Student: The target is a chemosensory protein from Ditrysia. Its sequence is: MKFIIVLALVAVALARPDDSHYDSKYDDFNVDEIIGNERLLKAYAHCFIGDGKCTPEGNDFKKWIPESTASSCGKCTPKQKILVAKTIKAIQTKLPTEYETLNKQIDPEGKYGDDLQKFLSEFGN

The starting binder is an antibody Fv: VH: EVQLVQSGAEVKKPGSSVKVSCKASGGSDSVLIDSWVRQAPGQGLEWMGGIVFLDEEPNYAQKFQGRVTITADESTSTAYMELSSLRSEDTAVYYCARGTVFEKFKWSWGQGTLVTVSS VL: NFMLTQPHSVSESPGKTVTISCTRSSGSIKKYFLYWYQQRPGSAPTTVIYREEPLSSGVPDRFSGSIDSSSNSASLTISGLKTEDEADYYCQSGDESGTPGVFGGGTKLTVL

Modelled complex:
């Protein structure tokens, strides 16, 4: 239940109405460089928490968090699901304090934890 | 496409300081990291330090700790590297390299700035 | 701190395959980023490959990267060597500090 908070790390400025997916330009977001750099990962985690600066792209990701948490990244493109799952695992593993803070903000009642585990097992490898 | 433009070549006396700038022109991608690398004549690449733009926190190679200051101005997409107490051994080409949010697996490199330290 | 050790030079004939190694002295090579750069004389370095990932845009598919945890090393492999591949090649990796850090000493590739 605690893990749903980070499903929504992938954000889009606008969803295209006719495609029902977030903007595909975010398919190319440089997540591997970010998750491989703990300082960058921490900066983005604090952007999502709301106590750190965001890039314009980070602000877009932050806006998606409620919708994507409720839908297990339902509006994510296939590439975006992989990016999100990798990011969630990196935050869980490397930044457990930030992960718990985000989880409390987004899913305080723990409604979506089972859905998160299914999502991570499918896309996070 | 982002182009990184560095400030021009400089000739300096021993004991002085140099400040090199690195500015993006073109492109709209947000900057993740700016990194500074030098190369003395006939030598390999040497990392000096870098800065994460989001939190503006620099990190320095131990060799340069106390002599180098790296800063960033997020509003202008410009990073600066200042090296103080220059010696003849600091004669090198100084590069900035930059990672951005959509340039997957590719650092953009500036053109290099030759700094010559001589009496 | 750590070091990345590369051979000083390698040479091979056109059409053949060469491998350039990069060995990390401490800490797991798998734990941190690892880049390979090509530098031709008088030019800034360019990124060739990240770890064992698919090639960067514009890099010929005869370039590949690999990681070997048992020897704590990375390798850049160039098959079908061409004279245009003559350059210096550098590996780079980092640590917990969060920015690109240490470079290997560089390897001069000669295509004979």
């Amino acid at each position: 239940m605690k893990f749903i908070i980070v499903l929504a790390l992938v954000a889009v400025a606008l969803a295209r109405p006719d495609d029902s997916h977030y903007d595909s330009k975010y398919d190319d977001f440089n997540v591997d460089e970010i998750i491989g750099n703990e300082r960058l990962l921490k900066a983005y985690a604090h952007c999502f928490i709301g106590d750190g600066k965001c890039t314009p792209e980070g602000n877009d990701f932050k806006k998606w968090i409620p919708e994507s948490t409720a839908s297990s990244c339902g509006k994510c493109t296939p590439k975006q699901k992989i990016l999100v799952a990798k990011t969630i695992k990196a935050i869980q593993t490397k930044l457990p304090t930030e992960y718990e803070t985000l989880n409390k903000q987004i899913d305080p009642e723990g409604k979506y934890g089972d859905d998160l585990q299914k999502f991570l097992s499918e896309f996070g490898n | 496409e982002v182009q990184l433009v560095q400030s021009g070549a400089e000739v300096k006396k021993p004991g002085s300081s140099v400040k090199v700038s690195c500015k993006a022109s073109g492109g709209s991608d947000s900057v993740l990291i700016d990194s500074w690398v030098r190369q003395a004549p006939g030598q390999g690449l040497e990392w000096m330090g870098g800065i994460v733009f989001l939190d503006e926190e620099p990190n320095y190679a131990q060799k340069f700790q106390g002599r180098v200051t790296i800063t960033a101005d997020e509003s202008t997409s410009t990073a600066y590297m200042e090296l103080s107490s220059l010696r003849s051994e600091d004669t090198a080409v100084y590069y900035c390299a930059r990672g951005t949010v959509f340039e997957k697996f590719k650092w953009s490199w500036g053109q290099g700035t030759l700094v010559t330290v001589s009496s | 701190n750590f070091m990345l050790t590369q051979p000083h030079s390698v040479s091979e004939s056109p059409g053949k395959t060469v491998t350039i190694s990069c060995t990390r002295s401490s800490g797991s090579i798998k734990k941190y980023f690892l880049y390979w750069y090509q530098q031709r004389p008088g030019s800034a370095p360019t990124t060739v490959i990240y770890r064992e990932e698919p090639l960067s845009s514009g890099v010929p598919d005869r370039f590949s990267g690999s990681i070997d945890s048992s020897s704590n090393s990375a390798s850049l492999t160039i098959s079908g060597l061409k004279t245009e591949d003559e350059a210096d090649y550098y590996c780079q990796s980092g640590d917990e500090s969060g920015t690109p850090g240490v470079f290997g000493g560089g390897t001069k590739l000669t295509v004979l």

Where does it sit on the target?

Tutor: On helices and loops spanning target Y26 to E57, where hydrophobic residues such as F29, L40 and Y44 lie among charged ones such as E33, R39 and K53. Numbering is sequential along each chain, rather than by an antibody scheme. All structures here are predicted by computer, and each effect is computed from the modelled interface rather than measured.

Student: What does heavy L54S do in the first round?

Tutor: It is predicted to diminish binding. Heavy L54, in CDR-H2, nestles against target A43, Y44, K53, C54 and T55. Serine is probably too small and polar to stand in, though the variant cannot be placed reliably. The start remains the incumbent, our best design so far.

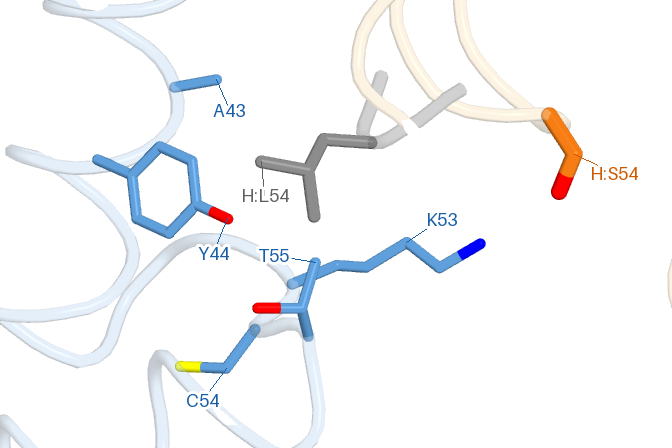
Heavy L54S is laid onto the earlier design's pose, with the old side chain gray, the new one orange, and target A43, Y44, K53, C54 and T55 blue. Dashes in these pictures mark polar contacts in a single prediction; only those that persist from model to model count as bonds in the text.

Student: What about light T99I?

Tutor: That replacement is computed to be favorable and is carried forward. In CDR-L3, threonine grazes target N37, while isoleucine only brushes target R39. The benefit may be indirect, since heavy N59 gains a hydrogen bond to target R39 and light F33 settles against target N37.

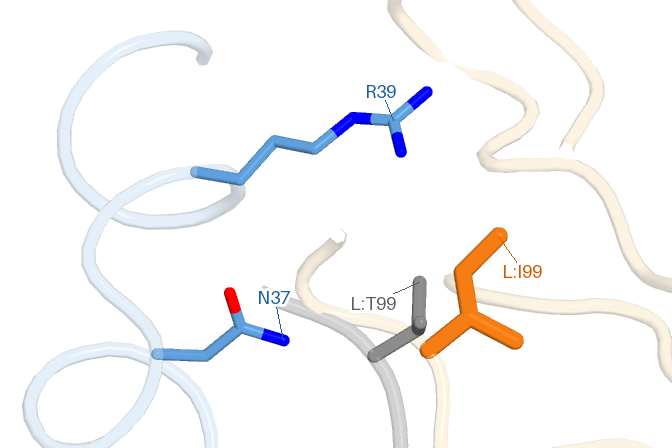
Light T99I is shown with target N37 and R39.

Student: How does heavy L54T compare with that incumbent?

Tutor: It is predicted to diminish binding greatly. Threonine is shorter and more polar than leucine, so it may fail to cover the patch around target A43 and Y44. Its pose is too uncertain to confirm that.

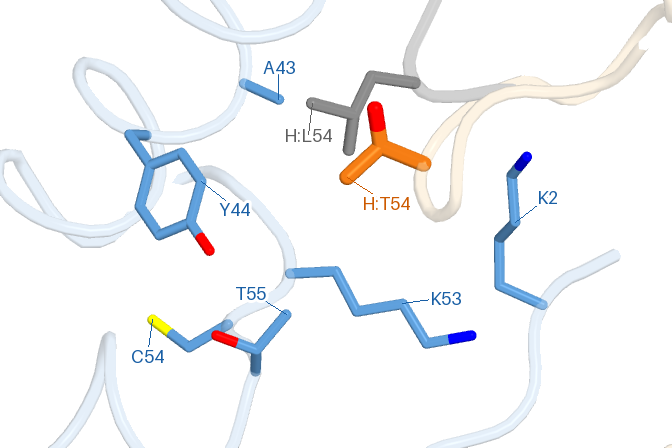
Heavy L54T appears with target residues including A43, Y44, K53 and T55.

Student: And heavy L54V?

Tutor: This is computed to be unfavorable. Of leucine's partners, valine keeps only target K53. It is still hydrophobic but a carbon shorter, which suggests that reach matters.

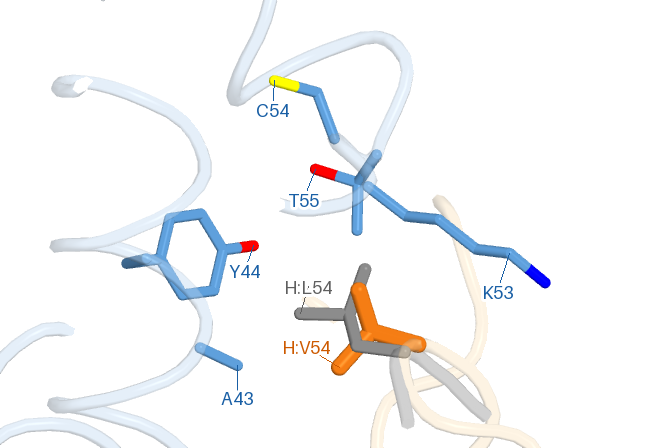
Heavy L54V is drawn beside target A43, Y44, K53, C54 and T55.

Student: What happens with heavy L54D?

Tutor: It is computed to be strongly unfavorable. No dependable pose emerges, but putting a charge where leucine meets target A43 and Y44 would plausibly be costly, because the carboxylate must shed water.

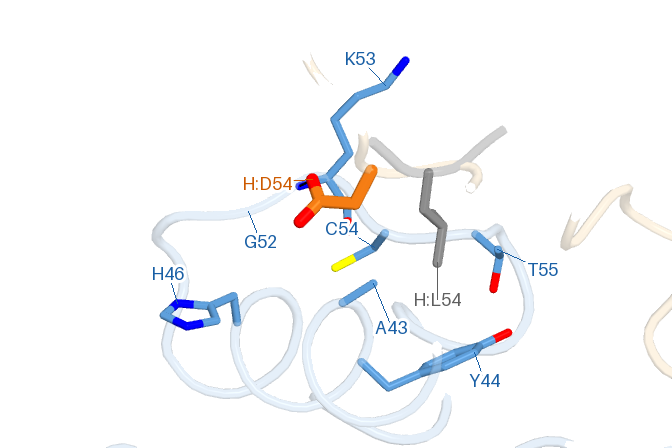
Heavy L54D is shown among target residues including A43, Y44, H46 and K53.

Student: How does heavy E57Q fare?

Tutor: It is predicted to boost binding and joins light T99I in the incumbent. This CDR-H2 position has a backbone hydrogen bond with target R39 both before and after. The replacement removes a negative charge at nearly constant size, but the contacts do not explain the gain.

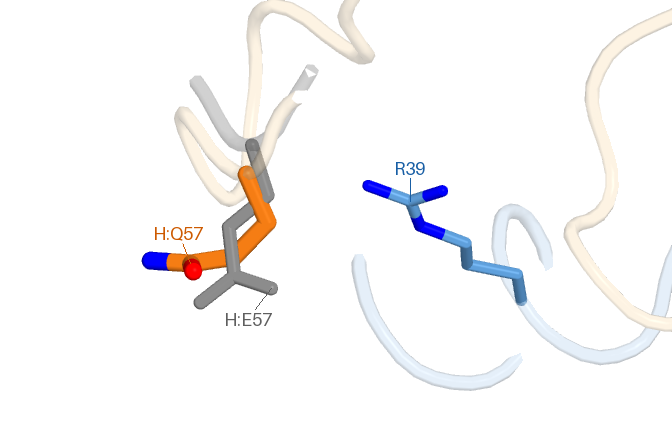
Heavy E57Q appears beside target R39.

Student: And heavy D55N?

Tutor: It is predicted to diminish binding sharply. In the incumbent, heavy D55 of CDR-H2 forms a salt bridge with target R39. Asparagine has a similar shape but no charge, so losing that pairing is the likely cause, although the variant's placement is uncertain.

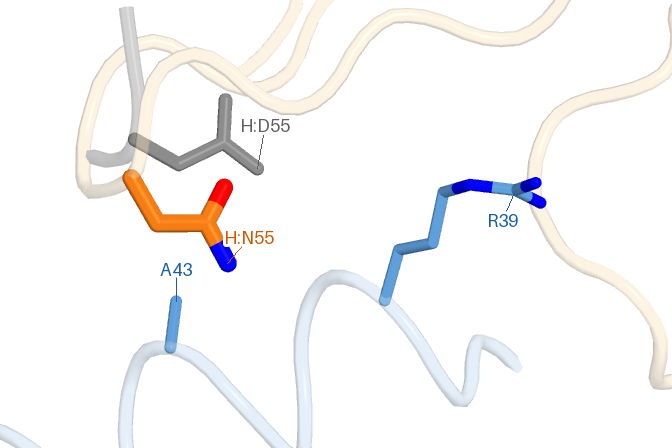
Heavy D55N is drawn with target R39 and A43.

Student: What does heavy I33L do?

Tutor: The replacement is computed to be unfavorable. Both side chains rest on target L40 from CDR-H1, so the contacts offer no clear reason. Isoleucine's branching may simply fit the loop better.

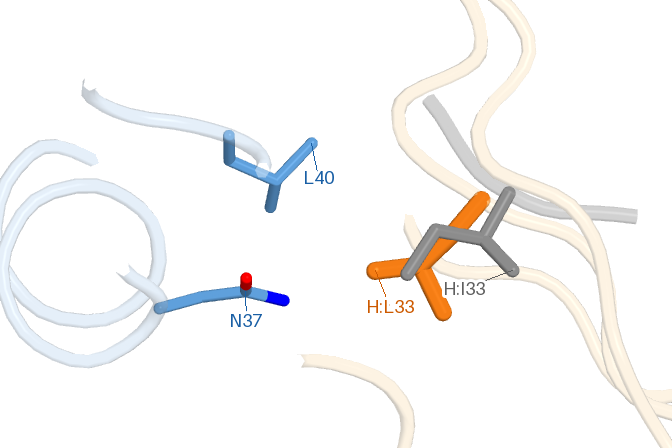
Heavy I33L is shown near target N37 and L40.

Student: What about heavy G99T?

Tutor: This round is computed to be favorable, and the incumbent takes it on. Glycine, in CDR-H3, has no consistent target contact, and threonine just grazes target E33. Nearby, heavy E103 gains a backbone hydrogen bond with target N30 and heavy F105 leans onto target E33, while light F33 leaves target N37 and light Y35 loses its hydrogen bond to target E33. Threonine is less flexible than glycine and may steady the loop in a useful shape.

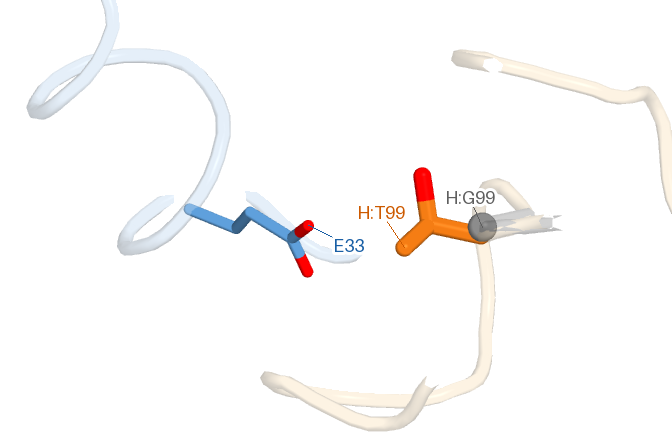
Heavy G99T appears with target E33.

Student: How does heavy V52D turn out?

Tutor: It is predicted to diminish binding substantially. This CDR-H2 valine lies against target R39 and L40. Aspartate forms a salt bridge with the arginine, but still presses on the leucine, probably a poor setting for a charge. Hydrogen bonds appear elsewhere, yet heavy F105 loses its hold on target E33, and heavy E56 its packing against target K53.

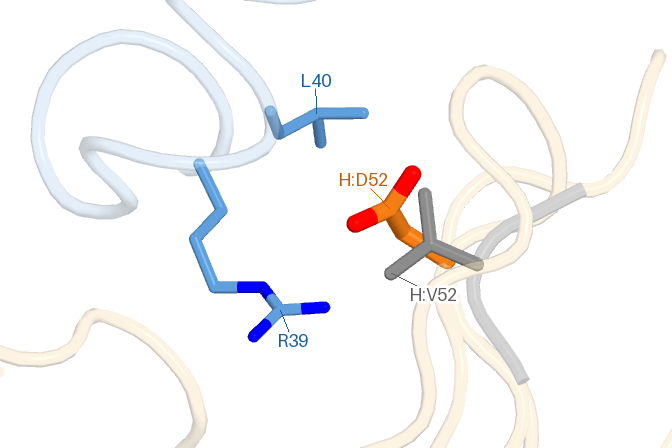
Heavy V52D is drawn beside target R39 and L40.

Student: And heavy V101D?

Tutor: That is computed to be highly unfavorable. In CDR-H3, valine contacts target F29 and E57 and pairs backbone to backbone with target N30. Aspartate keeps the F29 and N30 contacts and adds hydrogen bonds, including to target Y44 and T55, but brings its negative charge close to target E57. Repulsion and the cost of burying a charge probably outweigh the new bonds.

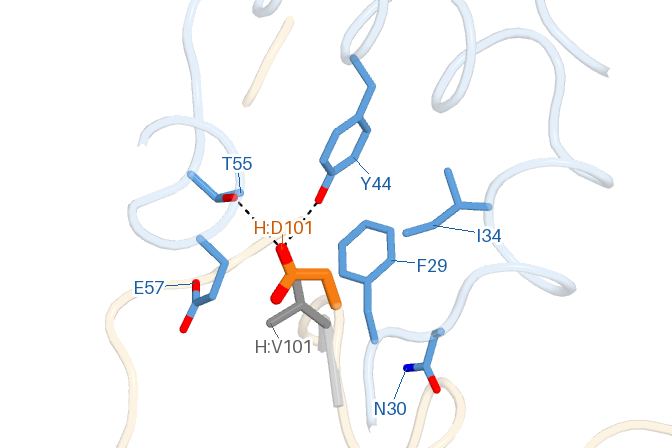
Heavy V101D is shown with target F29, N30, I34, Y44, T55 and E57.

Student: What happens with heavy L54W?

Tutor: Binding is predicted to diminish greatly. Tryptophan keeps target A43, Y44 and T55 and reaches L40, but gives up K53 and C54. Heavy L32 also loses its packing against target Y44, as does heavy E56 against target K53, suggesting that the large ring crowds its neighbors.

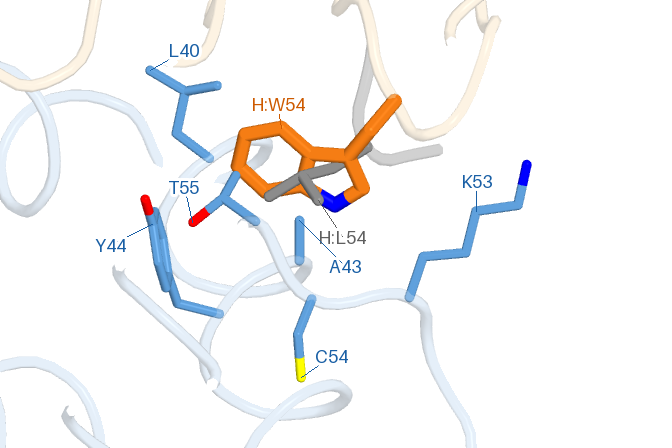
Heavy L54W appears among target L40, A43, Y44, K53, C54 and T55.

Student: What does heavy L54V do on the present incumbent?

Tutor: Again it is computed to be unfavorable. Valine reaches only target K53, and packing is lost between heavy V52 and target L40 and between heavy E56 and target K53. A new hydrogen bond from heavy T99 to target E33 apparently does not compensate.

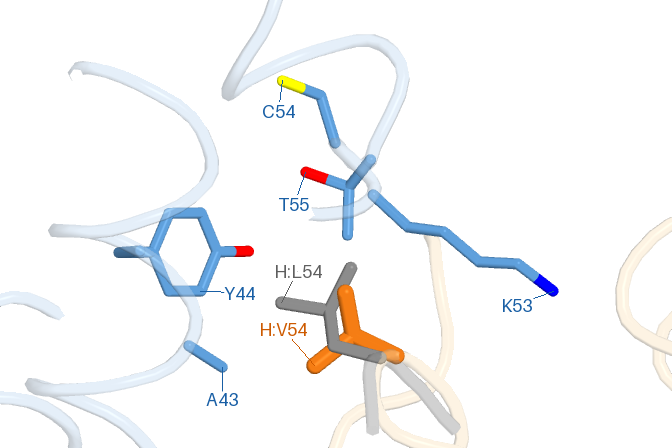
Heavy L54V is shown with target A43, Y44, K53, C54 and T55.

Student: How about heavy V101T?

Tutor: It is predicted to leave binding about unchanged, so valine stays. Threonine has much the same shape, keeps the contacts with target F29, N30 and E57, and adds a hydrogen bond to that glutamate. This may be offset as heavy L32 leaves target I34 and heavy T100 loses its backbone hydrogen bond with target N30.

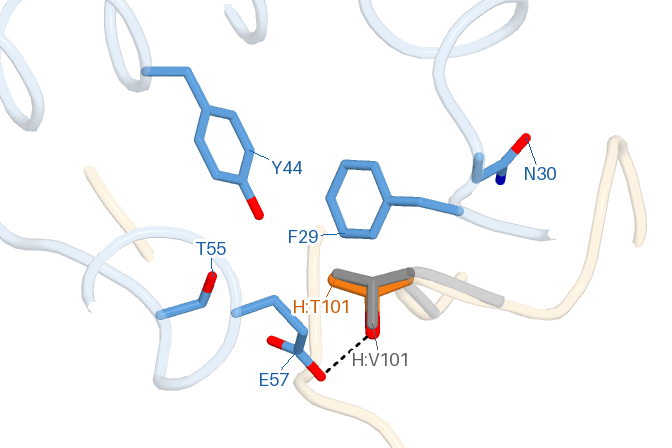
Heavy V101T is drawn with target F29, N30, Y44, T55 and E57.

Student: And heavy L54S on this incumbent?

Tutor: It is predicted to diminish binding here too. Serine merely skims target A43 and K53. Heavy F53 now meets target L40, A43 and Y44, perhaps partly filling in for leucine, but heavy V52 loses target L40, and heavy E56 loses both its packing and its salt bridge with target K53.

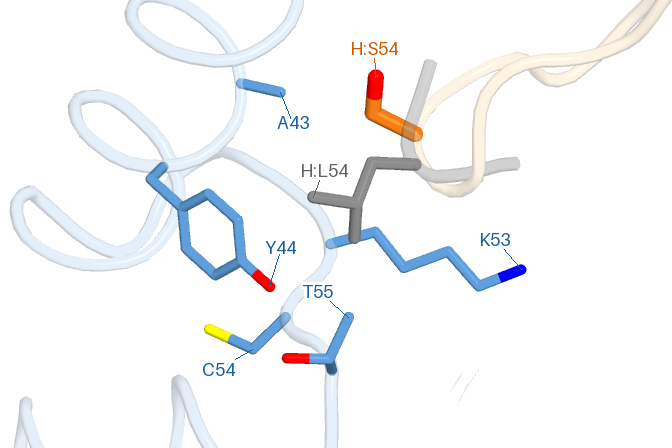
Heavy L54S appears beside target A43, Y44, K53, C54 and T55.

Student: What does heavy F105Y do?

Tutor: It is computed to be roughly neutral, and the incumbent stands. Like phenylalanine, tyrosine at this CDR-H3 position has packing and a backbone hydrogen bond with target E33. It drops the contact with target D32, seemingly at little cost.

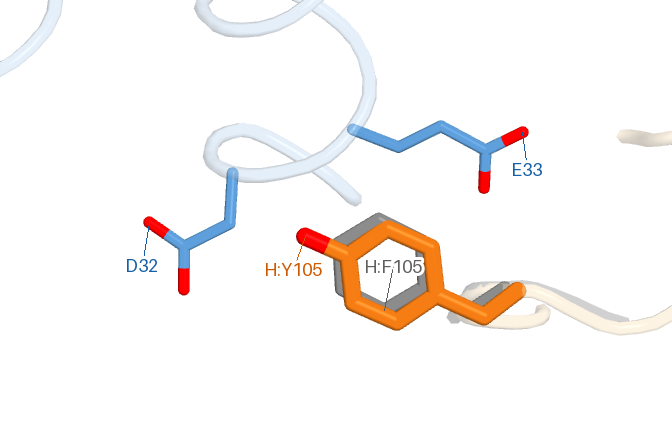
Heavy F105Y is shown near target D32 and E33.

Student: And heavy L32I?

Tutor: It is computed to be strongly unfavorable. From CDR-H1, leucine spans target I34, L40 and Y44, whereas isoleucine retains only L40. Heavy T100 also loses its backbone hydrogen bond with target N30. The two side chains are equal in size, so branching is the likely issue.

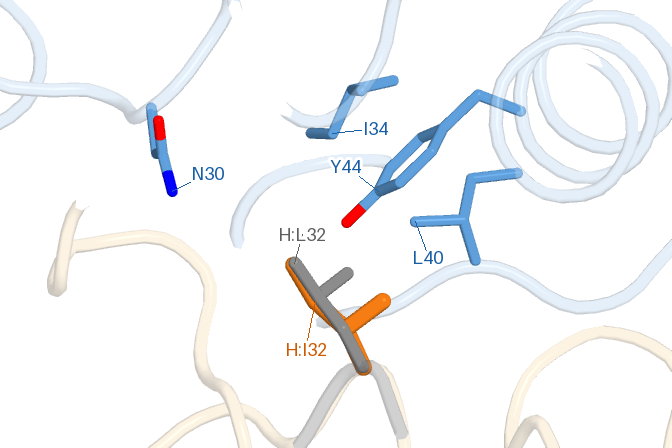
Heavy L32I is drawn with target N30, I34, L40 and Y44.

Student: Which design is best overall?

Tutor: The one combining heavy E57Q/G99T with light T99I, which together are predicted to boost binding greatly over the start, with a confidently modelled interface. Its sequence is: VH: EVQLVQSGAEVKKPGSSVKVSCKASGGSDSVLIDSWVRQAPGQGLEWMGGIVFLDEQPNYAQKFQGRVTITADESTSTAYMELSSLRSEDTAVYYCARTTVFEKFKWSWGQGTLVTVSS VL: NFMLTQPHSVSESPGKTVTISCTRSSGSIKKYFLYWYQQRPGSAPTTVIYREEPLSSGVPDRFSGSIDSSSNSASLTISGLKTEDEADYYCQSGDESGIPGVFGGGTKLTVL

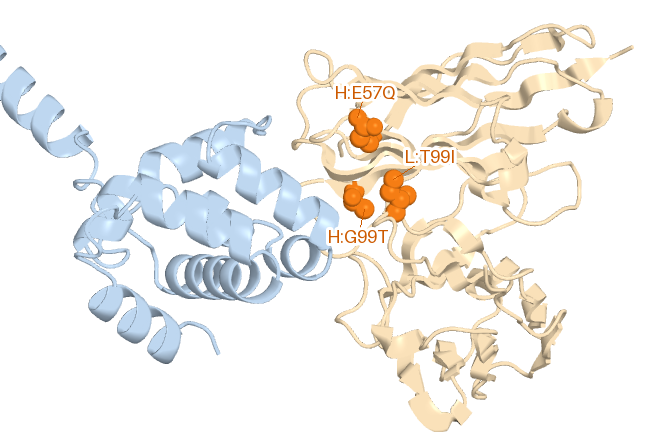
The whole final complex shows the target in pale blue and the binder in pale orange, with side chains that differ from the start as orange spheres.

Student: So what does this target want from a binder?

Tutor: The predictions favor closely fitted hydrophobic side chains around target L40 and Y44: heavy L32, I33, V52 and L54. They also favor an acid at heavy 55 facing target R39. In the modelled interface, heavy E56 pairs with target K53, heavy F102 covers target Y26 and F29, and CDR-H3 makes backbone hydrogen bonds with target N30.

Glutamine is preferred at heavy 57, threonine at heavy 99 and isoleucine at light 99, the last two despite little direct contact. Heavy 101 accepts valine or threonine, and heavy 105 phenylalanine or tyrosine. The predictions argue against smaller, polar or much bulkier residues at heavy 54, altered branching at heavy 32 or 33, and aspartate at heavy 52 or 101, even where it adds a salt bridge or hydrogen bonds.